Shaping a nanobody against SecB

Target, the protein-export protein SecB from an alphaproteobacterium: MPAPAPESGQDENAPRLQILAQYVRDLSFENPGAPNFRLPEGEQPEMKISISVDVRESQGDNKISEVGLKINATLAHKDAKLFIAEMDYTGLVQLENIPEDNKRPILLVEVPRQLFPFARKILHDVTRDGGWPPVLLDPIDFMQLYRAEQEKKAKEQNSQALPDLPNV

Starting nanobody, numbered sequentially rather than by an antibody scheme: QVQLVESGGGLVQPGGSLRLSCVASGFTLSNYAMNWFRQAPGKEREFVAGVFEYPEFIYYADSVKGRFTVSRDDAKNTVYLQMNSLKPEDTGVYYCKRLSNPPSNDLWGQGTQVTVSS

Predicted structure:
């Protein structure tokens, strides 16, 4: 039994996520440790990496959002910075027929999962080009990251509860 | 040869259960969101259930919530639709669909008939 070719109107209530474009929104690399940095024998520099996801909705139309995968990597020894890499790798995302309360979880989990391999390569390349052993990020569980941020927000809301009744 | 083949349809009594399978050939299922649709005679095709690449994102039409379960087994290149507590209004041809980028590359299966009748 052959299936007829569907028209676009027949799936108008089906959920869809589409990444329309991807781009480096911001990339900075500072390399104060070059060219002659030397560590004292037996000492190791320390790496600090932070990863976050930012959602920026377009004005007047909430079907399209920017999702920025933000990565900061700093190599330091004591109080001397050796390099600082900061990037915002962004996807332009369209959501259709997604329940309102599910839109942010998809944008904060599924989109950065798809963006991550590209951001990972950019960080690898810029640190290598900076004359360092390249930084290659381990895989990230963006669902776990999302759940941890939701737990943090719940604790902040409970600690900030104030009475609404006026004194006058 | 890129295709989707549904199976597992049949005749079942009201209150019964069926499990539909959708086997993908010629591409890797894990790279795509997958939907199930159905079409009753004389009606427009309607969304039933969907699962994104990240399997925690699962969506159901209101008419099937709590009765149907969609799942994916990417190792077998297969999507399933478990249908429980079937009703006569669930009767129709069930299709799986691969969501593609751009949408003009979306892929439909051939469909499998489900009939719920006493």
């Amino acid at each position: 039994m052959p299936a007829p070719a569907p028209e676009s109107g027949q799936d108008e209530n089906a959920p869809r996520l589409q990444i329309l474009a991807q781009y480096v929104r911001d990339l900075s690399f500072e390399n104060p440790g070059a060219p002659n940095f030397r560590l004292p024998e037996g000492e190791q520099p320390e790496m600090k990496i932070s990863i976050s996801v930012d959602v920026r909705e377009s004005q007047g139309d909430n079907k399209i959002s920017e999702v920025g995968l933000k990565i900061n990597a700093t190599l330091a020894h004591k109080d001397a910075k050796l390099f600082i890499a900061e990037m915002d790798y962004t996807g332009l995302v369209q959501l259709e027929n997604i329940p309102e309360d599910n839109k942010r979880p998809i944008l904060l989990v599924e989109v950065p999962r798809q963006l991550f391999p590209f951001a990972r390569k950019i960080l690898h390349d810029v640190t290598r080009d900076g004359g360092w052993p390249p930084v290659l990020l381990d895989p990230i569980d963006f669902m776990q990251l999302y759940r941890a941020e939701q737990e943090k927000k719940a604790k902040e809301q409970n600690s900030q509860a104030l009475p609404d009744l006026p004194n006058v | 040869q890129v295709q989707l083949v549904e199976s597992g349809g049949g005749l079942v009594q009201p209150g019964g259960s069926l499990r539909l399978s959708c086997v993908a050939s010629g591409f890797t299922l894990s790279n795509y969101a997958m939907n199930w649709f159905r079409q009753a005679p004389g009606k427009e095709r309607e969304f039933v259930a969907g699962v994104f690449e990240y399997p925690e994102f699962i969506y159901y039409a209101d008419s099937v919530k709590g009765r149907f379960t969609v799942s994916r087994d990417d190792a077998k290149n297969t999507v399933y639709l478990q249908m429980n507590s079937l009703k006569p209004e669930d009767t129709g041809v069930y299709y799986c669909k691969r969501l593609s980028n751009p949408p003009s590359n979306d892929l439909w299966g051939q469909g499998t008939q489900v009939t719920v009748s006493s």

The site had two parts. The binder's CDR2 lay against a helical surface where the target's hydrophobic Pro105, Ile106, Val109 and Met143 adjoin the charged Glu110 and Arg113. CDR3 and the framework met the target's N-terminal loop and strand, around Asp11 to Gln18. All structures and outcomes here are model predictions, not experimental measurements.

1. P103L replaced a CDR3 proline resting on target Arg16 and Gln18. Compared with the starting design, the variant showed a large loss of predicted affinity. No reliable pose emerged, so contacts could not explain why.

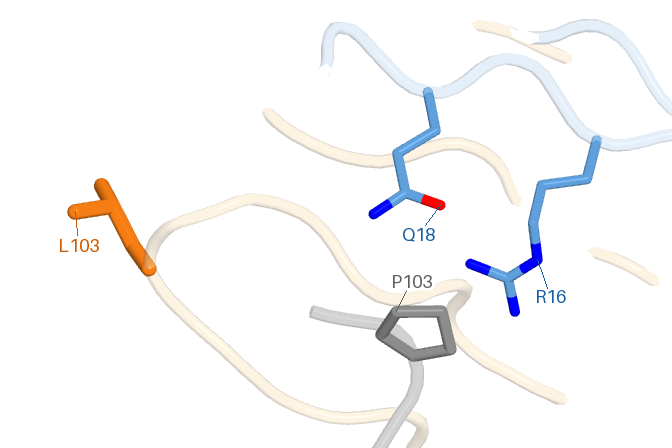
P103L overlaid on the earlier pose near Arg16 and Gln18, with the old side chain gray, the new one orange and target residues blue. Here and below, any dashes link polar atoms that lie close in one sampled model; the discussion ignores those that don't recur across predictions.

2. E53K reversed the charge of a CDR2 glutamate that leaned on target Arg113, close to the like-charged Glu110. The interface was predicted to bind better, making this the running best. Lys53 made a backbone hydrogen bond to target Glu110 and touched Gln114, while binder Glu56 gained a salt bridge to Arg113. Relief of repulsion probably helped.

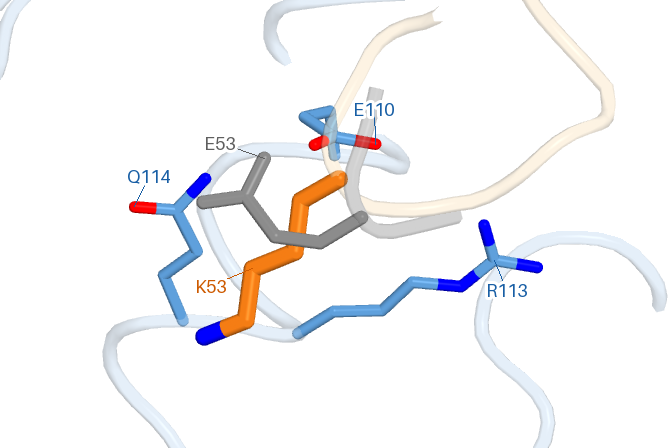
E53K with target Glu110, Arg113 and Gln114.

3. K53S, Y54E and P103E came together. Lys53 had contacted target Glu110 and Gln114, Tyr54 Glu110 and Arg113, and Pro103 Arg16 and Gln18. Per the model, the set probably enhanced recognition, and it became the running best. Ser53 hydrogen-bonded to Glu110 and Arg113, Glu54 formed a salt bridge with Arg113, and Glu103 reached Phe118. Binder Glu56 also paired with target Arg147. Better polar matching plausibly helped, though no single mutation can be credited.

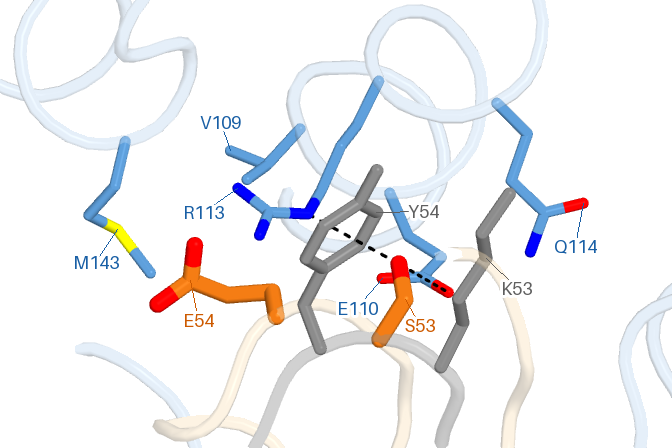
Y54E and K53S with target Val109, Glu110, Arg113, Gln114 and Met143.

4. F57M replaced the CDR2 ring covering target Pro105, Ile106, Val109, Glu110 and Met143. Against the running best, the computed outcome was strongly negative for binding. Met57 kept those contacts except Glu110, suggesting that a flexible chain filled this patch less well than a broad, rigid ring.

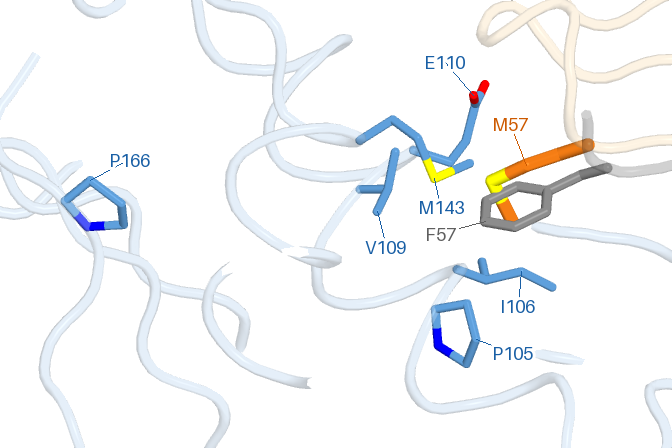
F57M with target Pro105, Ile106, Val109, Glu110 and Met143.

5. F57I, N101L and D106Q changed that same ring, a CDR3 asparagine grazing target Gln114, and an aspartate salt-bridged to target Arg16. Together they pushed predicted binding sharply downward. No dependable pose was found; losing the ring or the bridge could each have contributed.

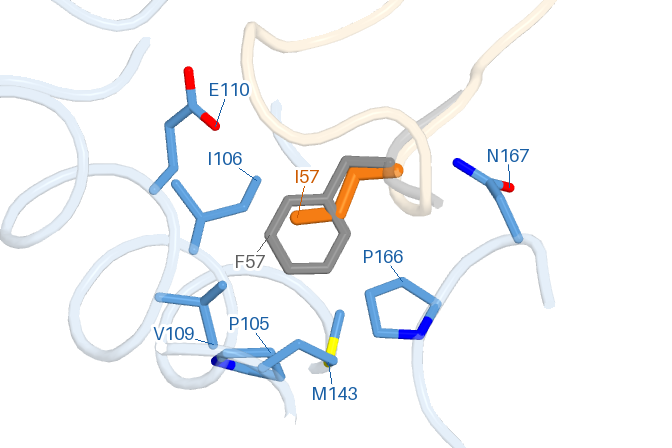
F57I overlaid on the earlier pose near target Pro105, Ile106, Val109 and Met143.

6. S30K, F52I and S100E altered a CDR1 serine brushing target Arg113, a CDR2 ring on target Ile98, Ile106 and Glu110, and a CDR3 serine hydrogen-bonded to Arg16. They were a major setback for modelled binding. The complex could not be placed with confidence, and the cause remained unresolved.

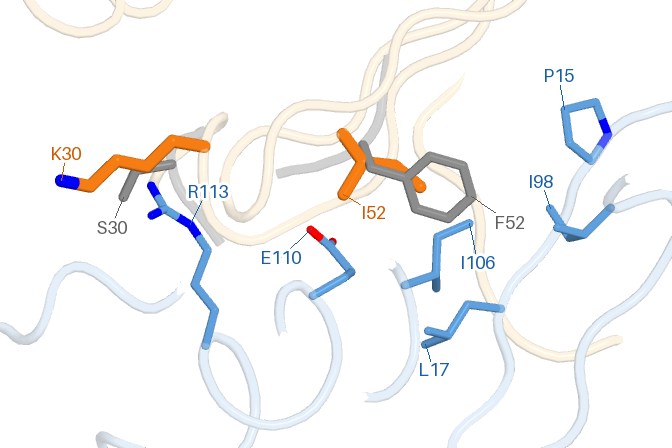
F52I and S30K overlaid on the earlier pose near target Ile98, Ile106, Glu110 and Arg113.

7. P102N replaced a CDR3 proline lying against target Ile19 and Gln22. Predicted affinity was about unchanged, and the running best stayed. Asn102 made no persistent contact, but binder Ser100 and Asn101 gained backbone hydrogen bonds to target Arg16 and Gln18, perhaps compensating.

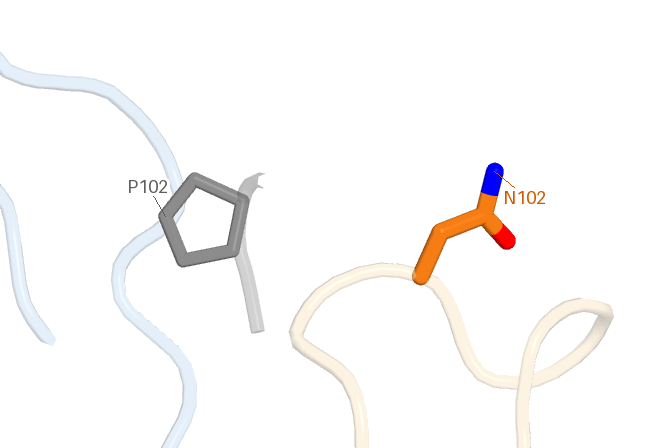
P102N, with the old binder overlaid on the new pose and no target residue near enough to draw.

8. S30D, F57L and Y59P changed the serine near target Arg113, the ring on the hydrophobic patch, and a CDR2 tyrosine on target Pro15 and Pro99. The interface was predicted to bind far worse. The pose shifted, Leu57 missed Glu110 and Met143, and Pro59 kept only Pro15. Thinner packing was a likely contributor.

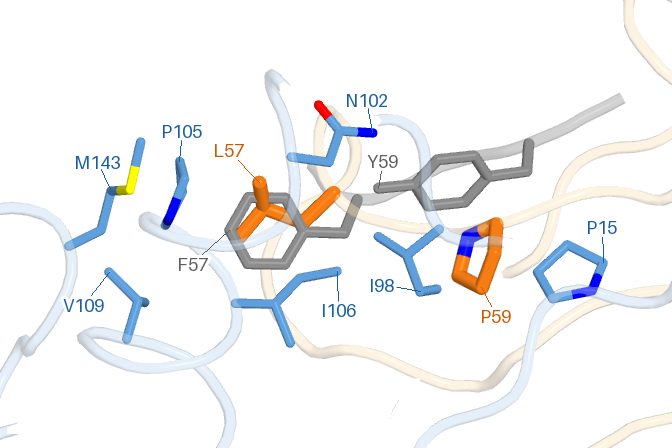
F57L and Y59P with target Pro15, Pro105, Ile106, Val109 and Met143.

9. S53E, I58N and E103W replaced the serine bonded to target Glu110 and Arg113, an isoleucine with no lasting contact, and the glutamate on target Phe118. Per the model, they probably impaired recognition severely. There was no trustworthy pose, although restoring an acid beside Glu110 was one suspect.

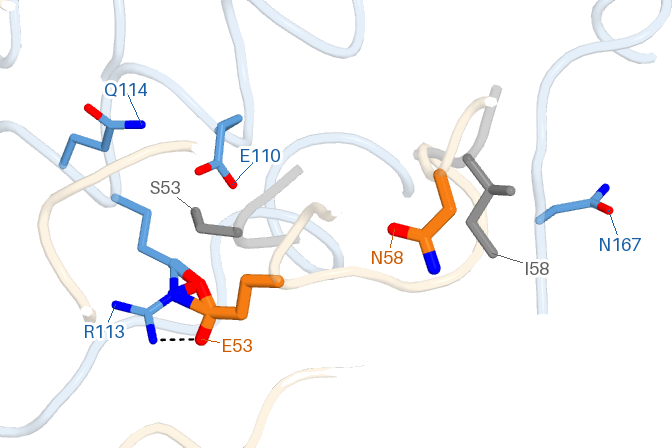
S53E and I58N with target Glu110, Arg113 and Gln114.

10. S53G removed the hydroxyl that hydrogen-bonded to target Glu110 and Arg113. The computed outcome was negative for binding. Gly53 retained only the backbone bond to Glu110, which suggested that the hydroxyl itself was useful.

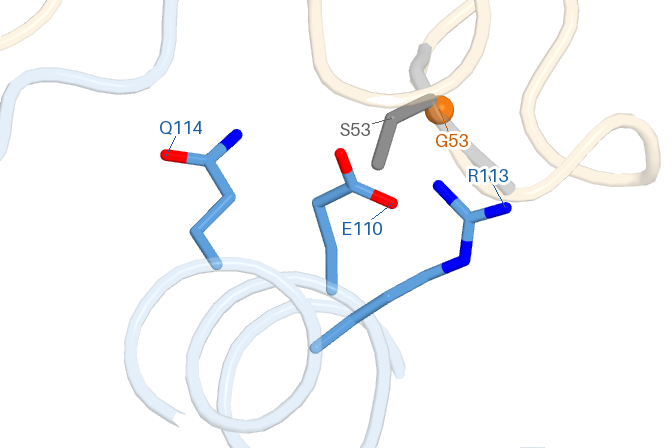
S53G with target Glu110, Arg113 and Gln114.

11. Y59L, L99I and P102F changed the tyrosine on target Pro15 and Pro99, a CDR3 leucine skimming Pro15 and Arg16, and the proline on Ile19 and Gln22. They pushed predicted binding upward, giving a new running best. Leu59 kept both proline contacts, Ile99 settled against Arg16, and Phe102 spanned Ile19, Gln22, Gln114 and Phe118. Binder Asn31 and Ser53 gained hydrogen bonds to Gln114. The ring's reach from strand to helix may have helped, but it was not tested alone.

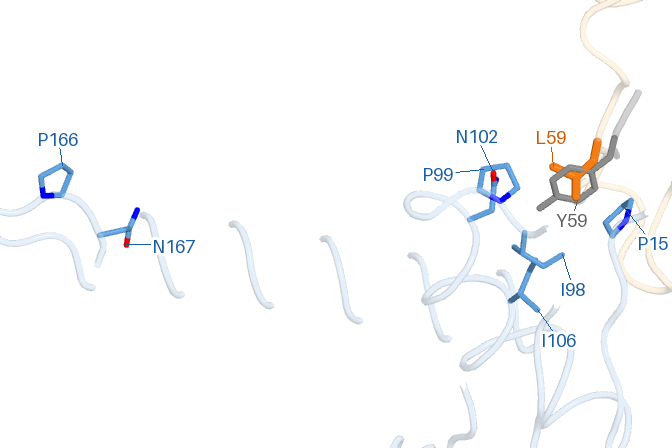
Y59L with target Pro15, Ile98, Pro99, Asn102 and Ile106.

12. S53L, E54D and E56G altered the serine bonded to target Glu110, Arg113 and Gln114, and the glutamates paired with target Arg113 and Arg147. The combination was a severe setback for predicted binding. No credible pose remained, plausibly because so much of CDR2's polar network was disturbed at once.

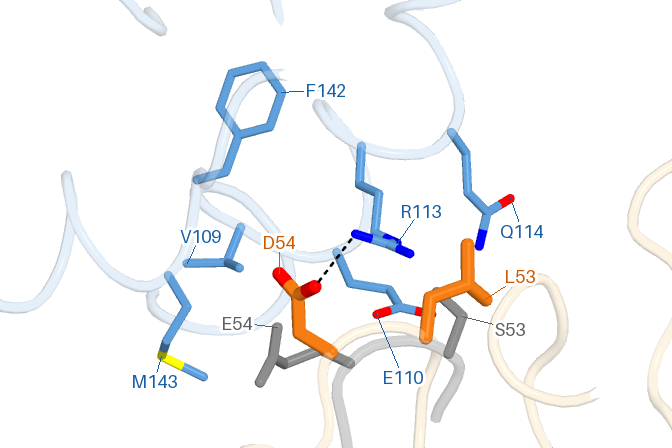
E54D and S53L with target Val109, Glu110, Arg113, Gln114 and Met143.

13. E54F, F102P and E103P replaced the glutamate bridging to target Arg113, the ring spanning Ile19 to Phe118, and a glutamate now just skirting Arg16 and Gln18. Relative to the running best, predicted affinity fell steeply. Phe54 touched Val109, Arg113 and Met143 but could form no salt bridge, Pro102 only grazed Gln18, and Pro103 rested on Arg16 and Gln18. Both the lost bridge and the lost ring contacts may have mattered.

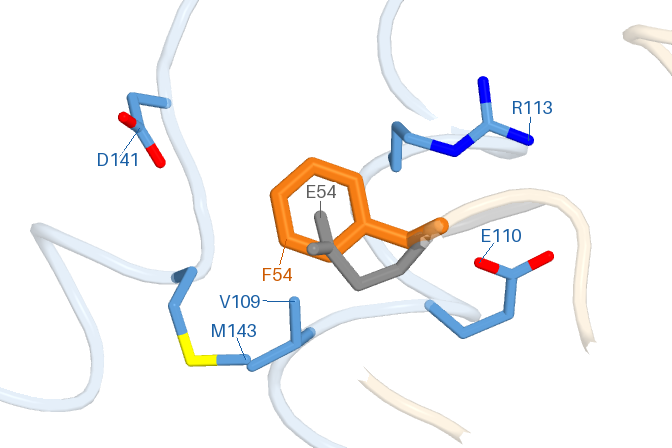
E54F with target Val109, Glu110, Arg113 and Met143.

14. S53E, now alone, replaced the serine bonded to target Glu110, Arg113 and Gln114. The interface was predicted to bind worse. Glu53 kept a hydrogen bond to Gln114 but lost the others and pressed against Glu110, probably reviving the original repulsion.

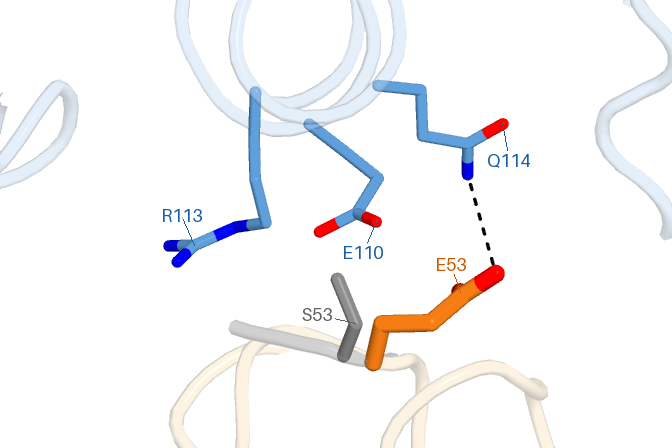
S53E with target Glu110, Arg113 and Gln114.

15. S30D, F57K and D106S changed the serine near target Arg113, the ring on the hydrophobic patch, and the aspartate lying near target Asp11 and paired with Arg16. Per the model, recognition was probably badly impaired. No convincing pose formed; a charge on the hydrophobic patch and the missing salt bridge were both plausible costs.

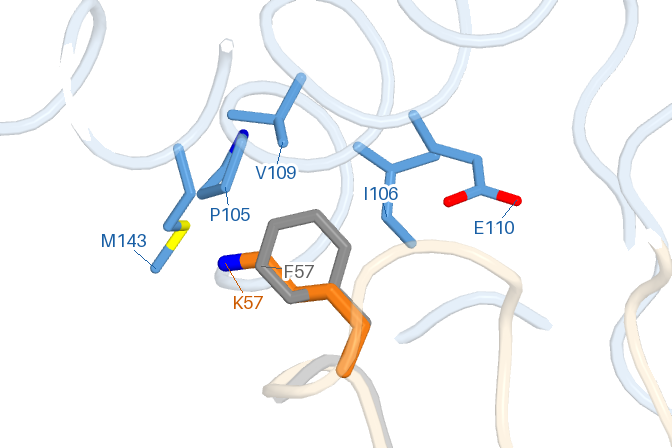
F57K overlaid on the earlier pose near target Pro105, Ile106, Val109, Glu110 and Met143.

16. E56D shortened the CDR2 acid paired with target Arg147. Against the running best, the computed outcome was negative for binding. Asp56 kept the salt bridge, but binder Asn31 and Ser53 lost their hydrogen bonds to target Gln114. Perhaps the shorter reach nudged the binder out of position.

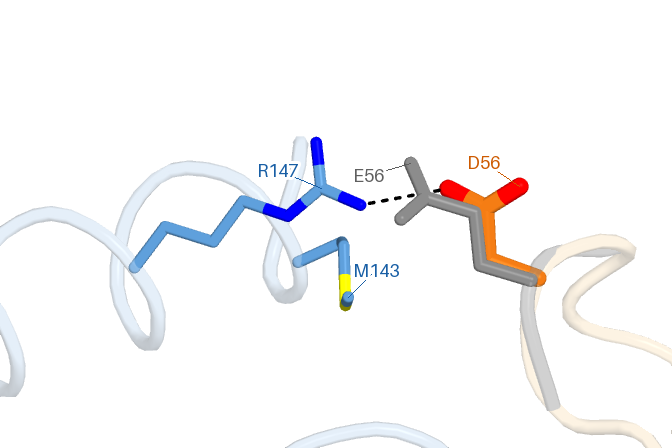
E56D with target Met143 and Arg147.

17. S30N, S53T and D106N were conservative changes to the serine near target Arg113, the serine bonded to Glu110, Arg113 and Gln114, and the aspartate paired with Arg16. They drove predicted binding far downward. Thr53 still bonded to Glu110 and Arg113 but not Gln114, while Asn30 and Asn106 had no stable contacts. Losing the Arg16 salt bridge may have been costly, though this was not isolated.

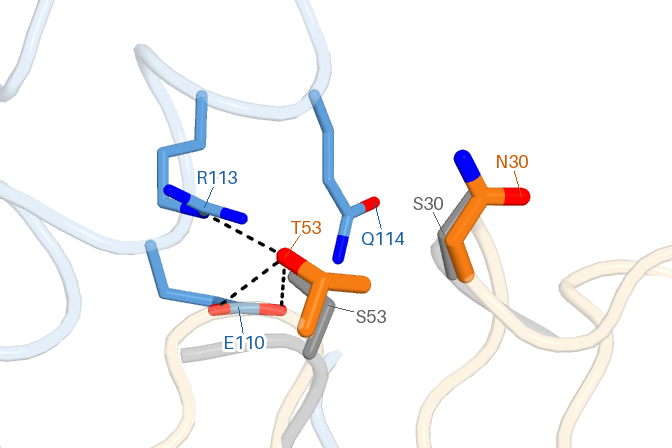
S53T and S30N with target Glu110, Arg113 and Gln114.

18. F57T put a small polar residue in place of the ring on target Pro105, Ile106, Val109, Glu110 and Met143. It was a large setback for predicted binding. No reliable pose was obtained, presumably because threonine could not cover the patch.

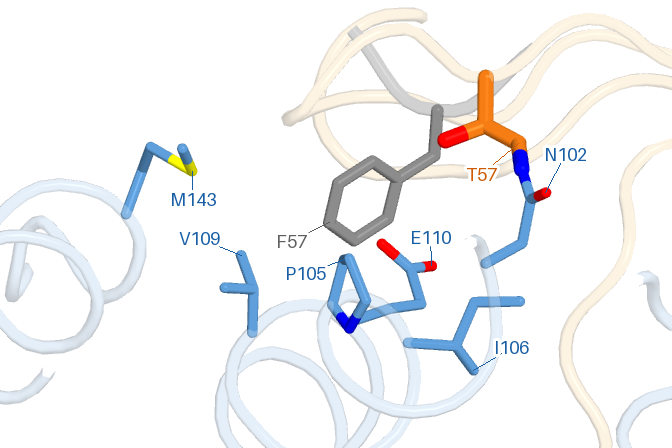
F57T overlaid on the earlier pose near target Pro105, Ile106, Val109, Glu110 and Met143.

The overall best was variant 11, carrying E53S, Y54E, Y59L, L99I, P102F and P103E. Its interface was confidently modelled, and its predicted binding was far better than at the start.

Final sequence: QVQLVESGGGLVQPGGSLRLSCVASGFTLSNYAMNWFRQAPGKEREFVAGVFSEPEFILYADSVKGRFTVSRDDAKNTVYLQMNSLKPEDTGVYYCKRISNFESNDLWGQGTQVTVSS

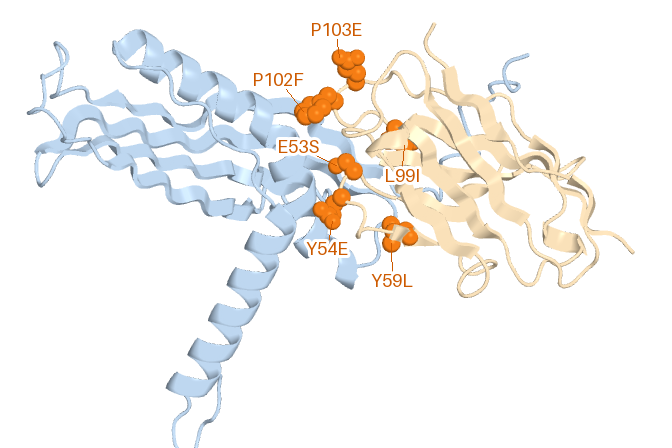
The final complex, target pale blue and binder pale orange, with side chains that differ from the start as orange spheres.

The predictions favor a binder with phenylalanine at 57, covering the target's Pro105, Ile106, Val109 and Met143, with binder Phe52 alongside. Every variant replacing Phe57 fared far worse, even with methionine alone. Next to that patch they favor a small hydroxyl at binder position 53, bonding to target Glu110, Arg113 and Gln114, and glutamates at 54 and 56 for target Arg113 and Arg147.

On less direct evidence, since these positions changed in groups, they also favor binder Phe102 between the target's strand and helix, Leu59 against target Pro15 and Pro99, and Ile99 and Asp106 against target Arg16. They disfavor an acid or glycine at binder position 53, a shorter acid at 56, leucine at 103 in the starting design, and above all any loss of the ring at 57.